# Mutating a minibinder against an archaeal ModE family regulator

An exposed β-strand edge needs backbone hydrogen bonds, while the hydrophobic surface beside it needs side chains of a matching shape. This site on the ModE family transcriptional regulator from a Thermoprotei archaeon posed both problems at once.

Target sequence: MHVNLIVKYKVWFESEKGDFVLGPGGIELLKAIHETGSIRKACEKCGWSYKRALNYLNSLEETLGTKITVRKRGGRRGGGTVLTDEALRLVNVYSEVCRKIEEGIHEVKFKNIRGSGSHHSGESEPHRFTHL

Starting binder: MKLIIKFRTTFYNEKGEIVATVGLQQILYKDGSVSPPRPQSIVIYDEKNFDDIKRRINEFTAKVPGDSLIELDDEPPKEEEDND

The predicted pose of the binder on its target:
Amino acid sequence: MHVNLIVKYKVWFESEKGDFVLGPGGIELLKAIHETGSIRKACEKCGWSYKRALNYLNSLEETLGTKITVRKRGGRRGGGTVLTDEALRLVNVYSEVCRKIEEGIHEVKFKNIRGSGSHHSGESEPHRFTHL
Amino acid sequence: MKLIIKFRTTFYNEKGEIVATVGLQQILYKDGSVSPPRPQSIVIYDEKNFDDIKRRINEFTAKVPGDSLIELDDEPPKEEEDND
């Protein structure tokens, strides 16, 4: 009998001080803005209120010290919204990290654990290797 | 601004019990470059299968960082000579 591992993961950005900056929900919003060219349409796709998205983007820009979105010049009524190169870099780096994690998870998930046919009582202590 | 990319992976057995957690990080530098991934924490909860779980965790972390990055875990390679 073979036992597979079930794996869950999280990826996020922090400041050097360890403060949260950007996580999966914000990345999803940025991706939706990139795909739709519209913060309002991105909110509809992601289930965000428009006010929450504006506050989030403003806070993100303040924390990073750089623009994340800019208005697309020219155009149509209401213009478009475009991600800056910095924002695209964050999205791309995030996606690359997730891809590598998923590759590693795939390999571990399909390997057998020889002890699966025996007992693994909860007497083990959750502690072996920790460091920052 | 320099950012830290954190990623944490939780491993469960088929009974839904947590058997390990692995924390890794990378540095995203201001110029856009990204450091190799490095382990930050590894916790193994399954003492009876500790060696097998540790081996699988090592395979996972090697897959994520790549082969050539193992030498960066402690400090950058340097001439550990003592000309000082």

The binder's first strand paired with target residues I6 to E14, and its helix lay against the target helix around I101 to V108. All structures and outcomes here came from computation, and none was measured experimentally. Each mutant was made from the current lead, initially the starting binder, and all mutations refer to binder positions.

## 1. L3→Q/K6→A

Computed binding went down sharply with L3→Q/K6→A. In the first strand, L3 had touched target F13, V21 and L64, whereas glutamine reached only L64. A6 kept the backbone hydrogen bond to target W12 but lost the salt bridge to target E14, and the binder shifted. Poorer hydrophobic packing may have contributed, though neither mutation was tested alone.

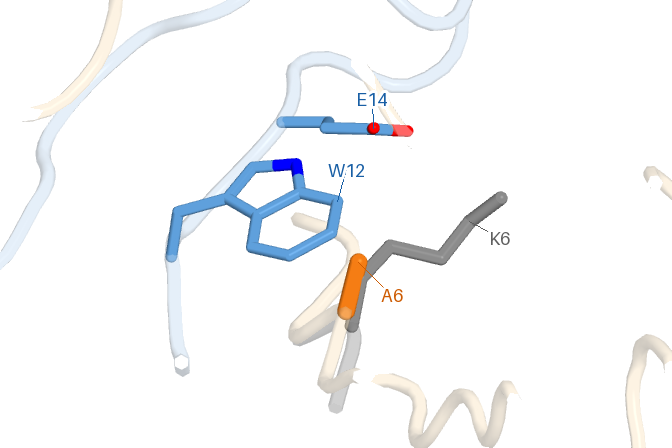
K6→A beside target W12 and E14, with the old side chain gray, the new one orange and target residues blue. Here and below, any dashes link polar atoms that lie close in one sampled model; the description keeps to bonds found in a majority of the models.

## 2. F7→Y

F7→Y left the prediction essentially unchanged. Although the binder moved, tyrosine met the same target residues as phenylalanine: V11, V97 and I101. The added hydroxyl apparently offered this nonpolar patch nothing useful.

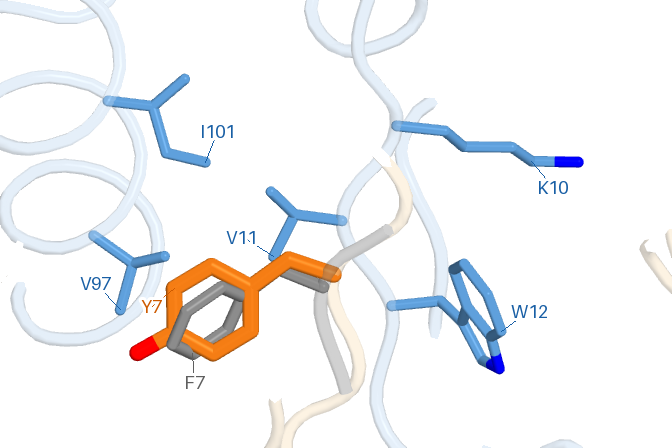
F7→Y with target V11, V97 and I101.

## 3. Q40→I

The predicted effect of Q40→I was neutral. Neither side chain held a lasting target contact from this third-strand position, and a shift in the binder's placement made little difference.

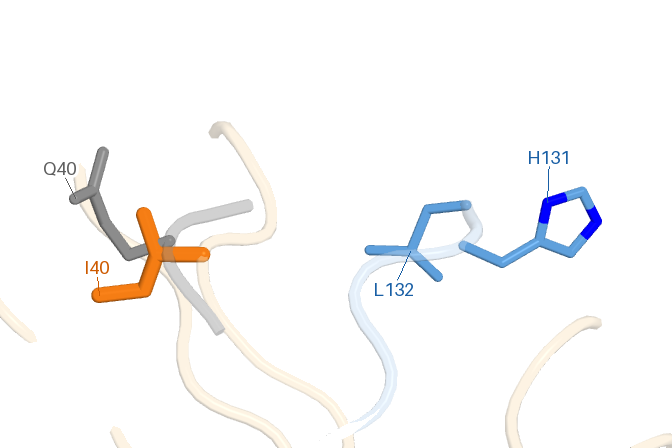
Q40→I with target H131 and L132.

## 4. F7→I

F7→I came out ahead in the prediction and became the current lead. Isoleucine retained the contacts with target V11, V97 and I101, so its smaller, strand-favoring β-branched shape probably fitted better. The gain came even though binder K6 lost its salt bridge and binder T9 lost contact with target I105.

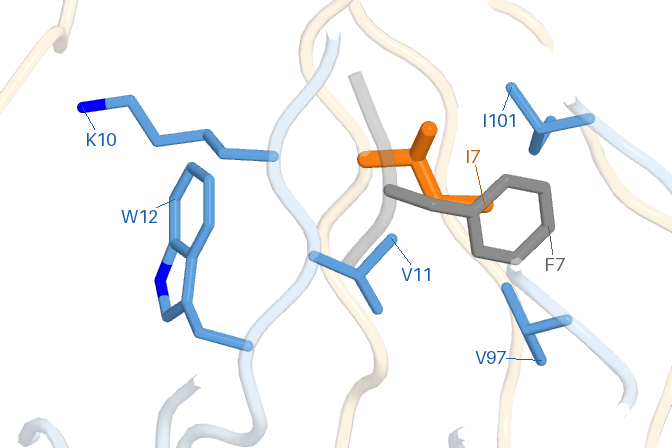
F7→I with target V11, V97 and I101.

## 5. L3→K/R55→K

Computed binding held steady with L3→K/R55→K. K3 gave up target F13 and V21, kept L64, and added packing against L90 and a salt bridge to E86, perhaps an even trade. In the binder helix, position 55 lost only a glancing contact with target H2.

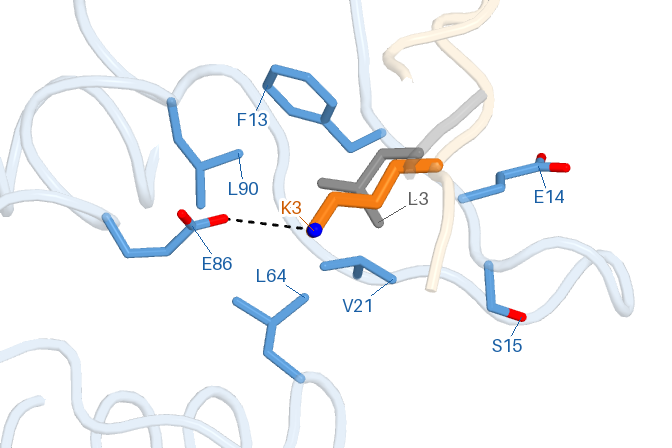
L3→K among target F13, V21, L64, E86 and L90.

## 6. D82→F

D82→F finished level with the current lead in the prediction. Phenylalanine rested against target W12, where aspartate had had no stable partner. A contact from the presumably flexible tail may have been worth little.

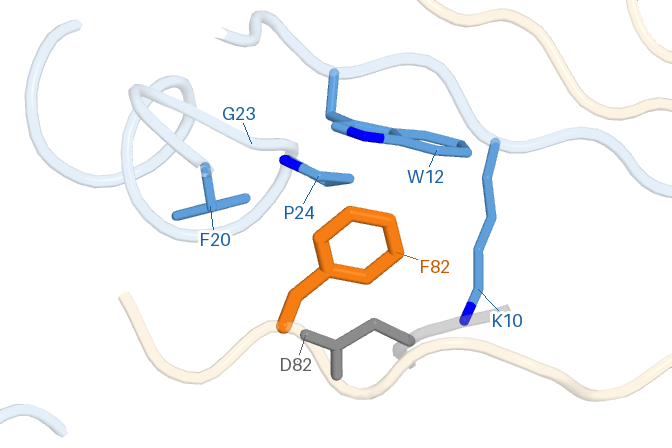
D82→F near target W12 and F20, with the old binder overlaid on the new pose.

## 7. I7→W

The predicted effect of I7→W was negative. Tryptophan still touched V97 and I101 on the target helix but lost V11 on the target strand. The indole was probably too bulky to sit between them as isoleucine had.

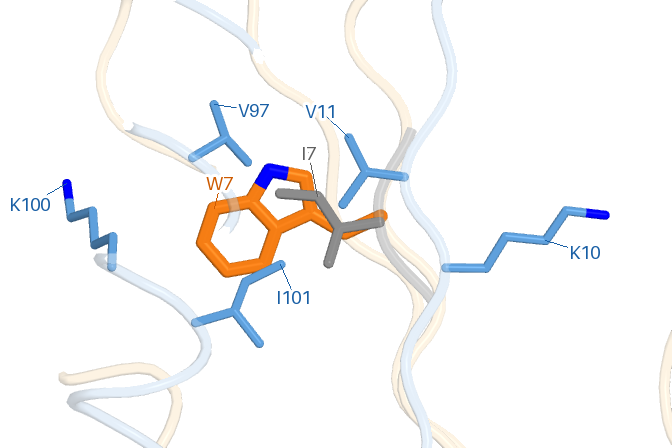
I7→W with target V11, V97 and I101.

## 8. F11→L/E59→K

F11→L/E59→K made no appreciable difference to computed binding. In a shifted pose, strand residue L11 reached target L5 and V108 as well as V7. Helix position 59 exchanged a faint contact with target K111 for one with E107. Broader contact did not amount to a predicted gain.

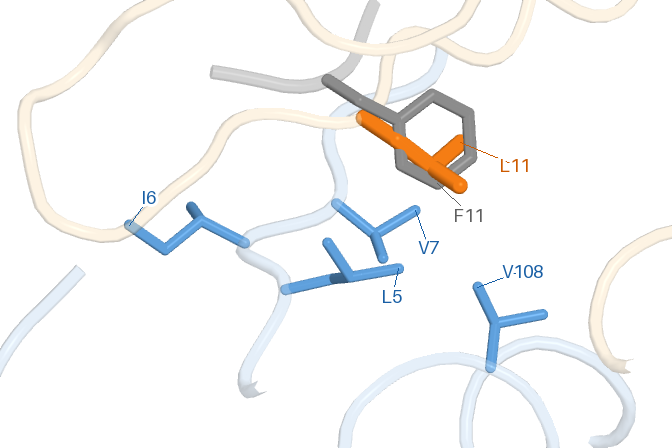
F11→L with target L5, V7 and V108.

## 9. T9→Y

With T9→Y, the prediction stayed about the same. The new ring kept the contact with target Y9 and added target V7 and I101. However, the binder moved and its I7 lost target V11 and I101, suggesting that new packing merely displaced old.

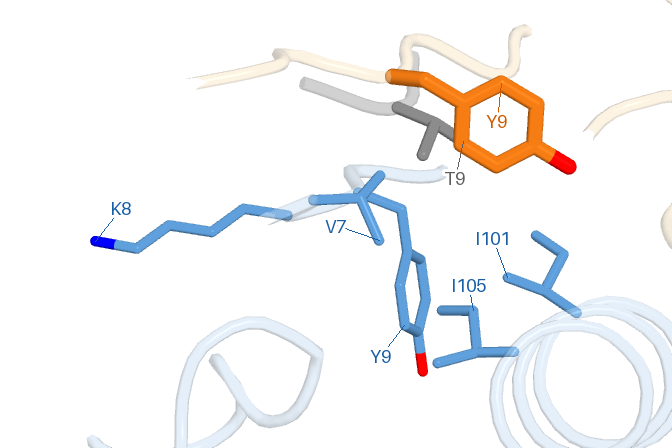
T9→Y with target V7, Y9 and I101.

## 10. R56→A/D82→E

R56→A/D82→E had a neutral predicted effect. Helix residue R56 had hydrogen-bonded to the backbone of target V3 and lain against L5 and V108, which alanine only grazed. Tail position 82 remained unengaged. The arginine's contacts therefore seemed dispensable.

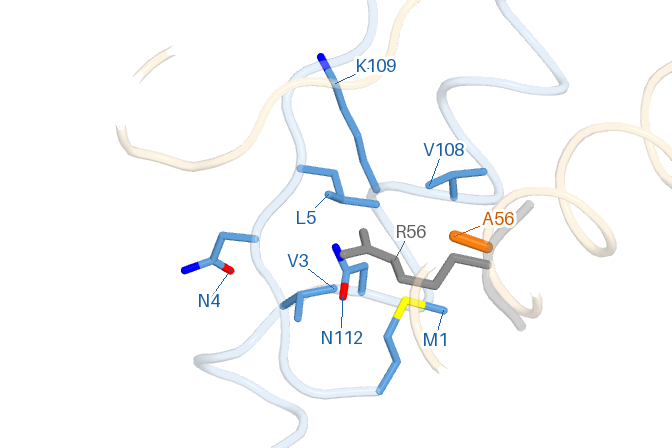
R56→A with target V3, L5 and V108.

## 11. N83→Q

Computed binding hardly moved with N83→Q. Neither amide made a persistent target contact from the binder's tail.

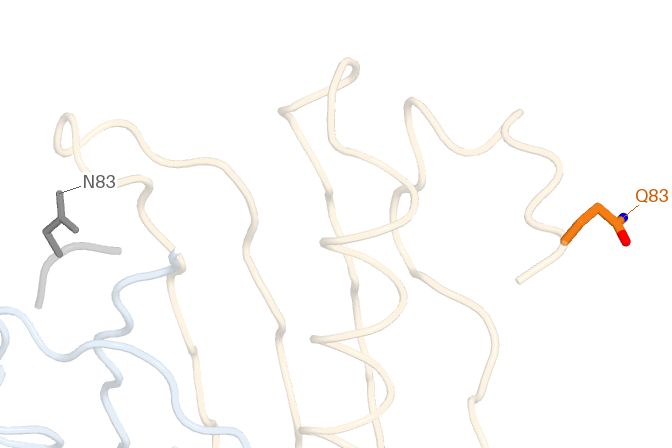
N83→Q, with the old binder overlaid on the new pose and no target residue near enough to draw.

## 12. I5→W/N49→M

I5→W/N49→M came out far behind in the prediction. Strand residue I5 had sat against target F13 and V97. Tryptophan added V11, V93 and Y94, but binder I7 lost target V97 and binder V34 lost target V93. Loop residue M49 kept target V3 and added target M1. Crowding by tryptophan was a plausible cause, though it was not isolated.

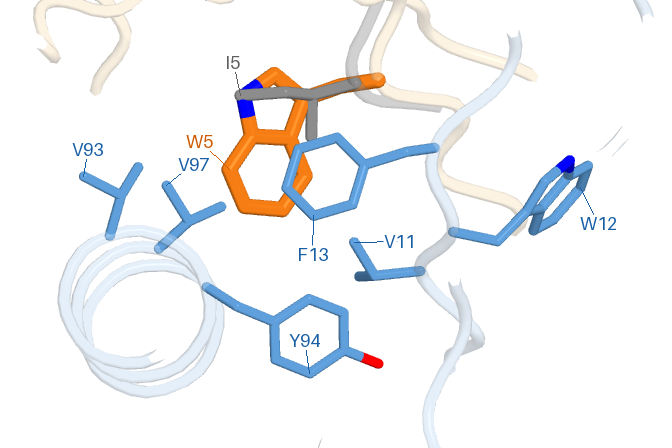
I5→W among target V11, F13, V93, Y94 and V97.

## 13. T10→D

The prediction was indifferent to T10→D. Aspartate preserved the hydrogen bond to target K8, a link between backbones that needed no particular side chain.

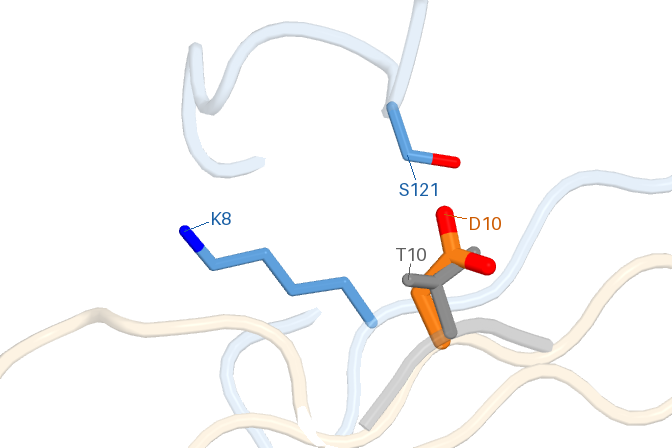
T10→D near target K8 and S121, with the old binder overlaid on the new pose.

## 14. I4→Y/D82→L

I4→Y/D82→L left computed binding about where it was. Position 4 kept its backbone bond to target E14 while its side-chain packing moved to target E16, and L82 found no steady partner. Intact strand pairing probably explained the tolerance.

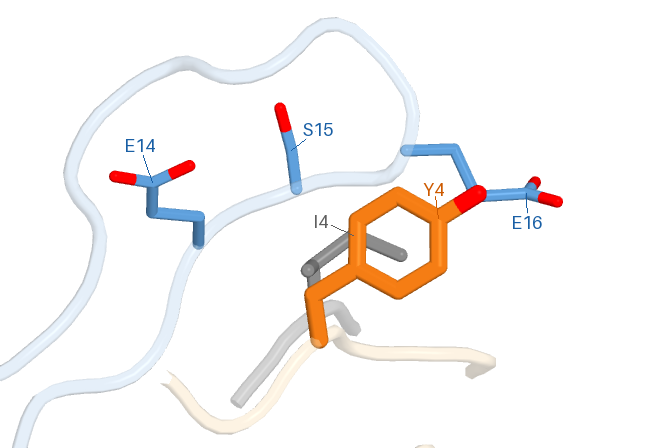
I4→Y with target E14, S15 and E16.

## 15. L28→T/E81→Q

The predicted effect of L28→T/E81→Q was strongly negative. From the second strand, L28 had lightly brushed target F13, L90 and V93; threonine packed against F13 and hydrogen-bonded to target R89. Tail position 81 had no lasting contact before or after. These contacts did not explain the drop, although leucine may have supported the binder's own fold.

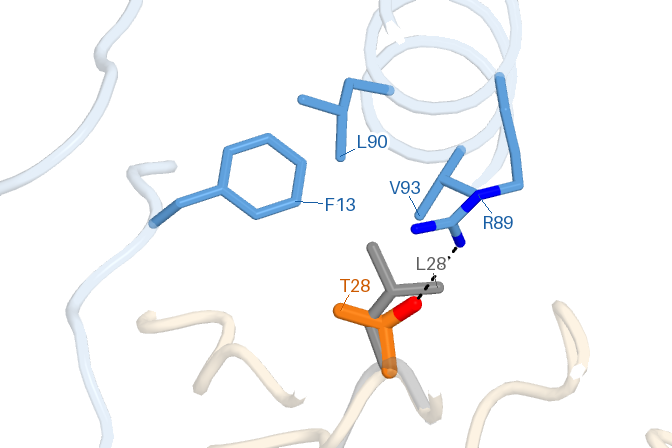
L28→T with target F13, R89, L90 and V93.

## 16. T9→V/P65→A

Computed binding went up with T9→V/P65→A, and both mutations joined I7 in the current lead. Valine lay against target Y9 as threonine had, and position 65 made no steady contact. Valine suits strands and alanine suits helices better than proline does, so either could have steadied the backbone, but their contributions were not separated.

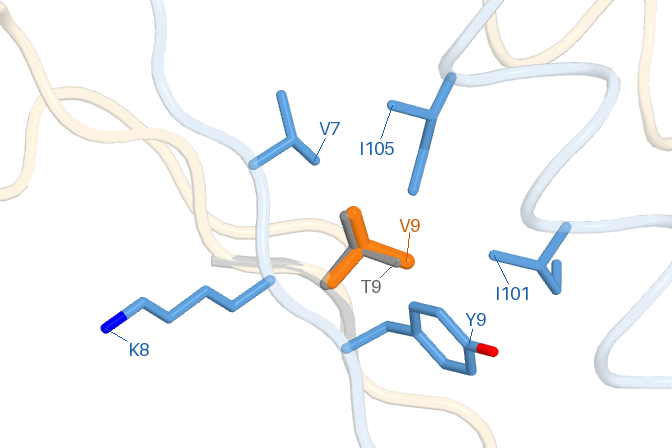
T9→V with target V7, Y9, I101 and I105.

## 17. I5→W/V64→Q

I5→W/V64→Q fell far behind the current lead in the prediction. W5 kept target F13 and gained V11, V93 and Y94, but lost V97. Helix position 64 traded hydrophobic contact with target I101 for a hydrogen bond to the backbone of target K100. This second large drop with W5 strengthened the suspicion of crowding, although Q64 could have contributed.

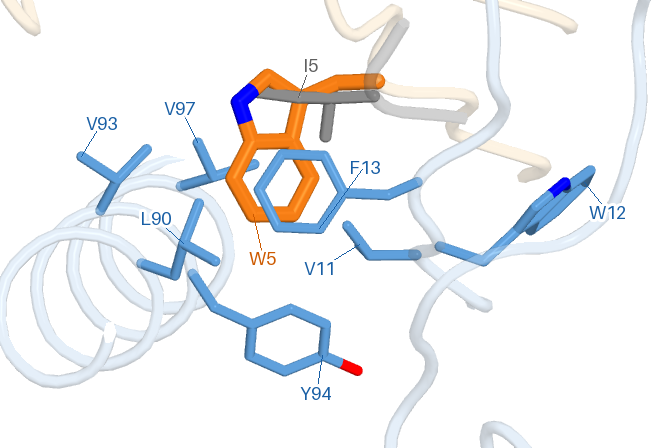
I5→W with target V11, F13, V93, Y94 and V97.

## 18. M1→V

M1→V produced no clear change in computed binding. Both hydrophobic side chains touched target L64 from the binder's N-terminus, apparently about equally well.

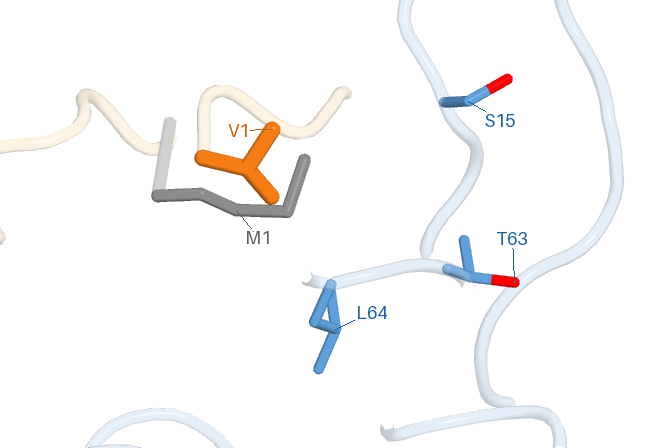
M1→V with target S15, T63 and L64.

## The final design and what the predictions favored

The best design was mutant 16, carrying F7→I/T9→V/P65→A. It came out far ahead of the starting binder in the prediction, with a confidently modelled interface.

Final binder: MKLIIKIRVTFYNEKGEIVATVGLQQILYKDGSVSPPRPQSIVIYDEKNFDDIKRRINEFTAKVAGDSLIELDDEPPKEEEDND

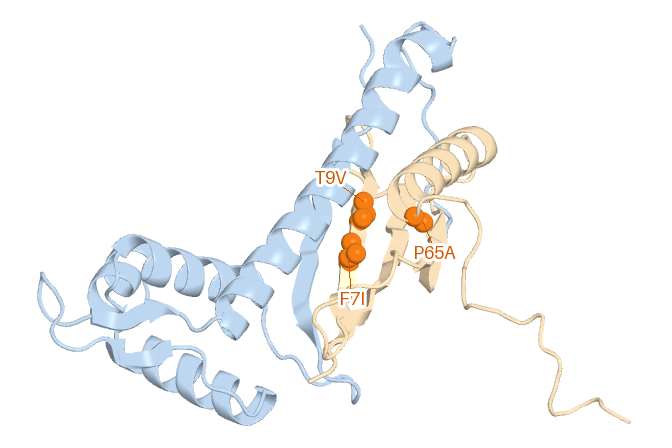
The final complex, with the target pale blue, the binder pale orange and side chains that differ from the start as orange spheres.

The predictions favored a binder that extended the target's sheet through backbone hydrogen bonds at positions 4, 6, 8, 10 and 12. Between these, binder L3, I5, I7, V9 and F11 covered hydrophobic target residues, while F60 and V64 lay against the target helix around I101.

The clearest preference was for a compact aliphatic side chain at position 7, where isoleucine outperformed aromatic rings. Valine at 9 and alanine at 65 were favored as a pair. Positions 4, 10 and 56 and the tail tolerated the substitutions tried, and extra contacts alone did not reliably raise computed binding.

The predictions argued against tryptophan at 7. With less certainty, because the mutations came in pairs, they also argued against tryptophan at 5, threonine in place of L28, and glutamine at 3 combined with alanine at 6.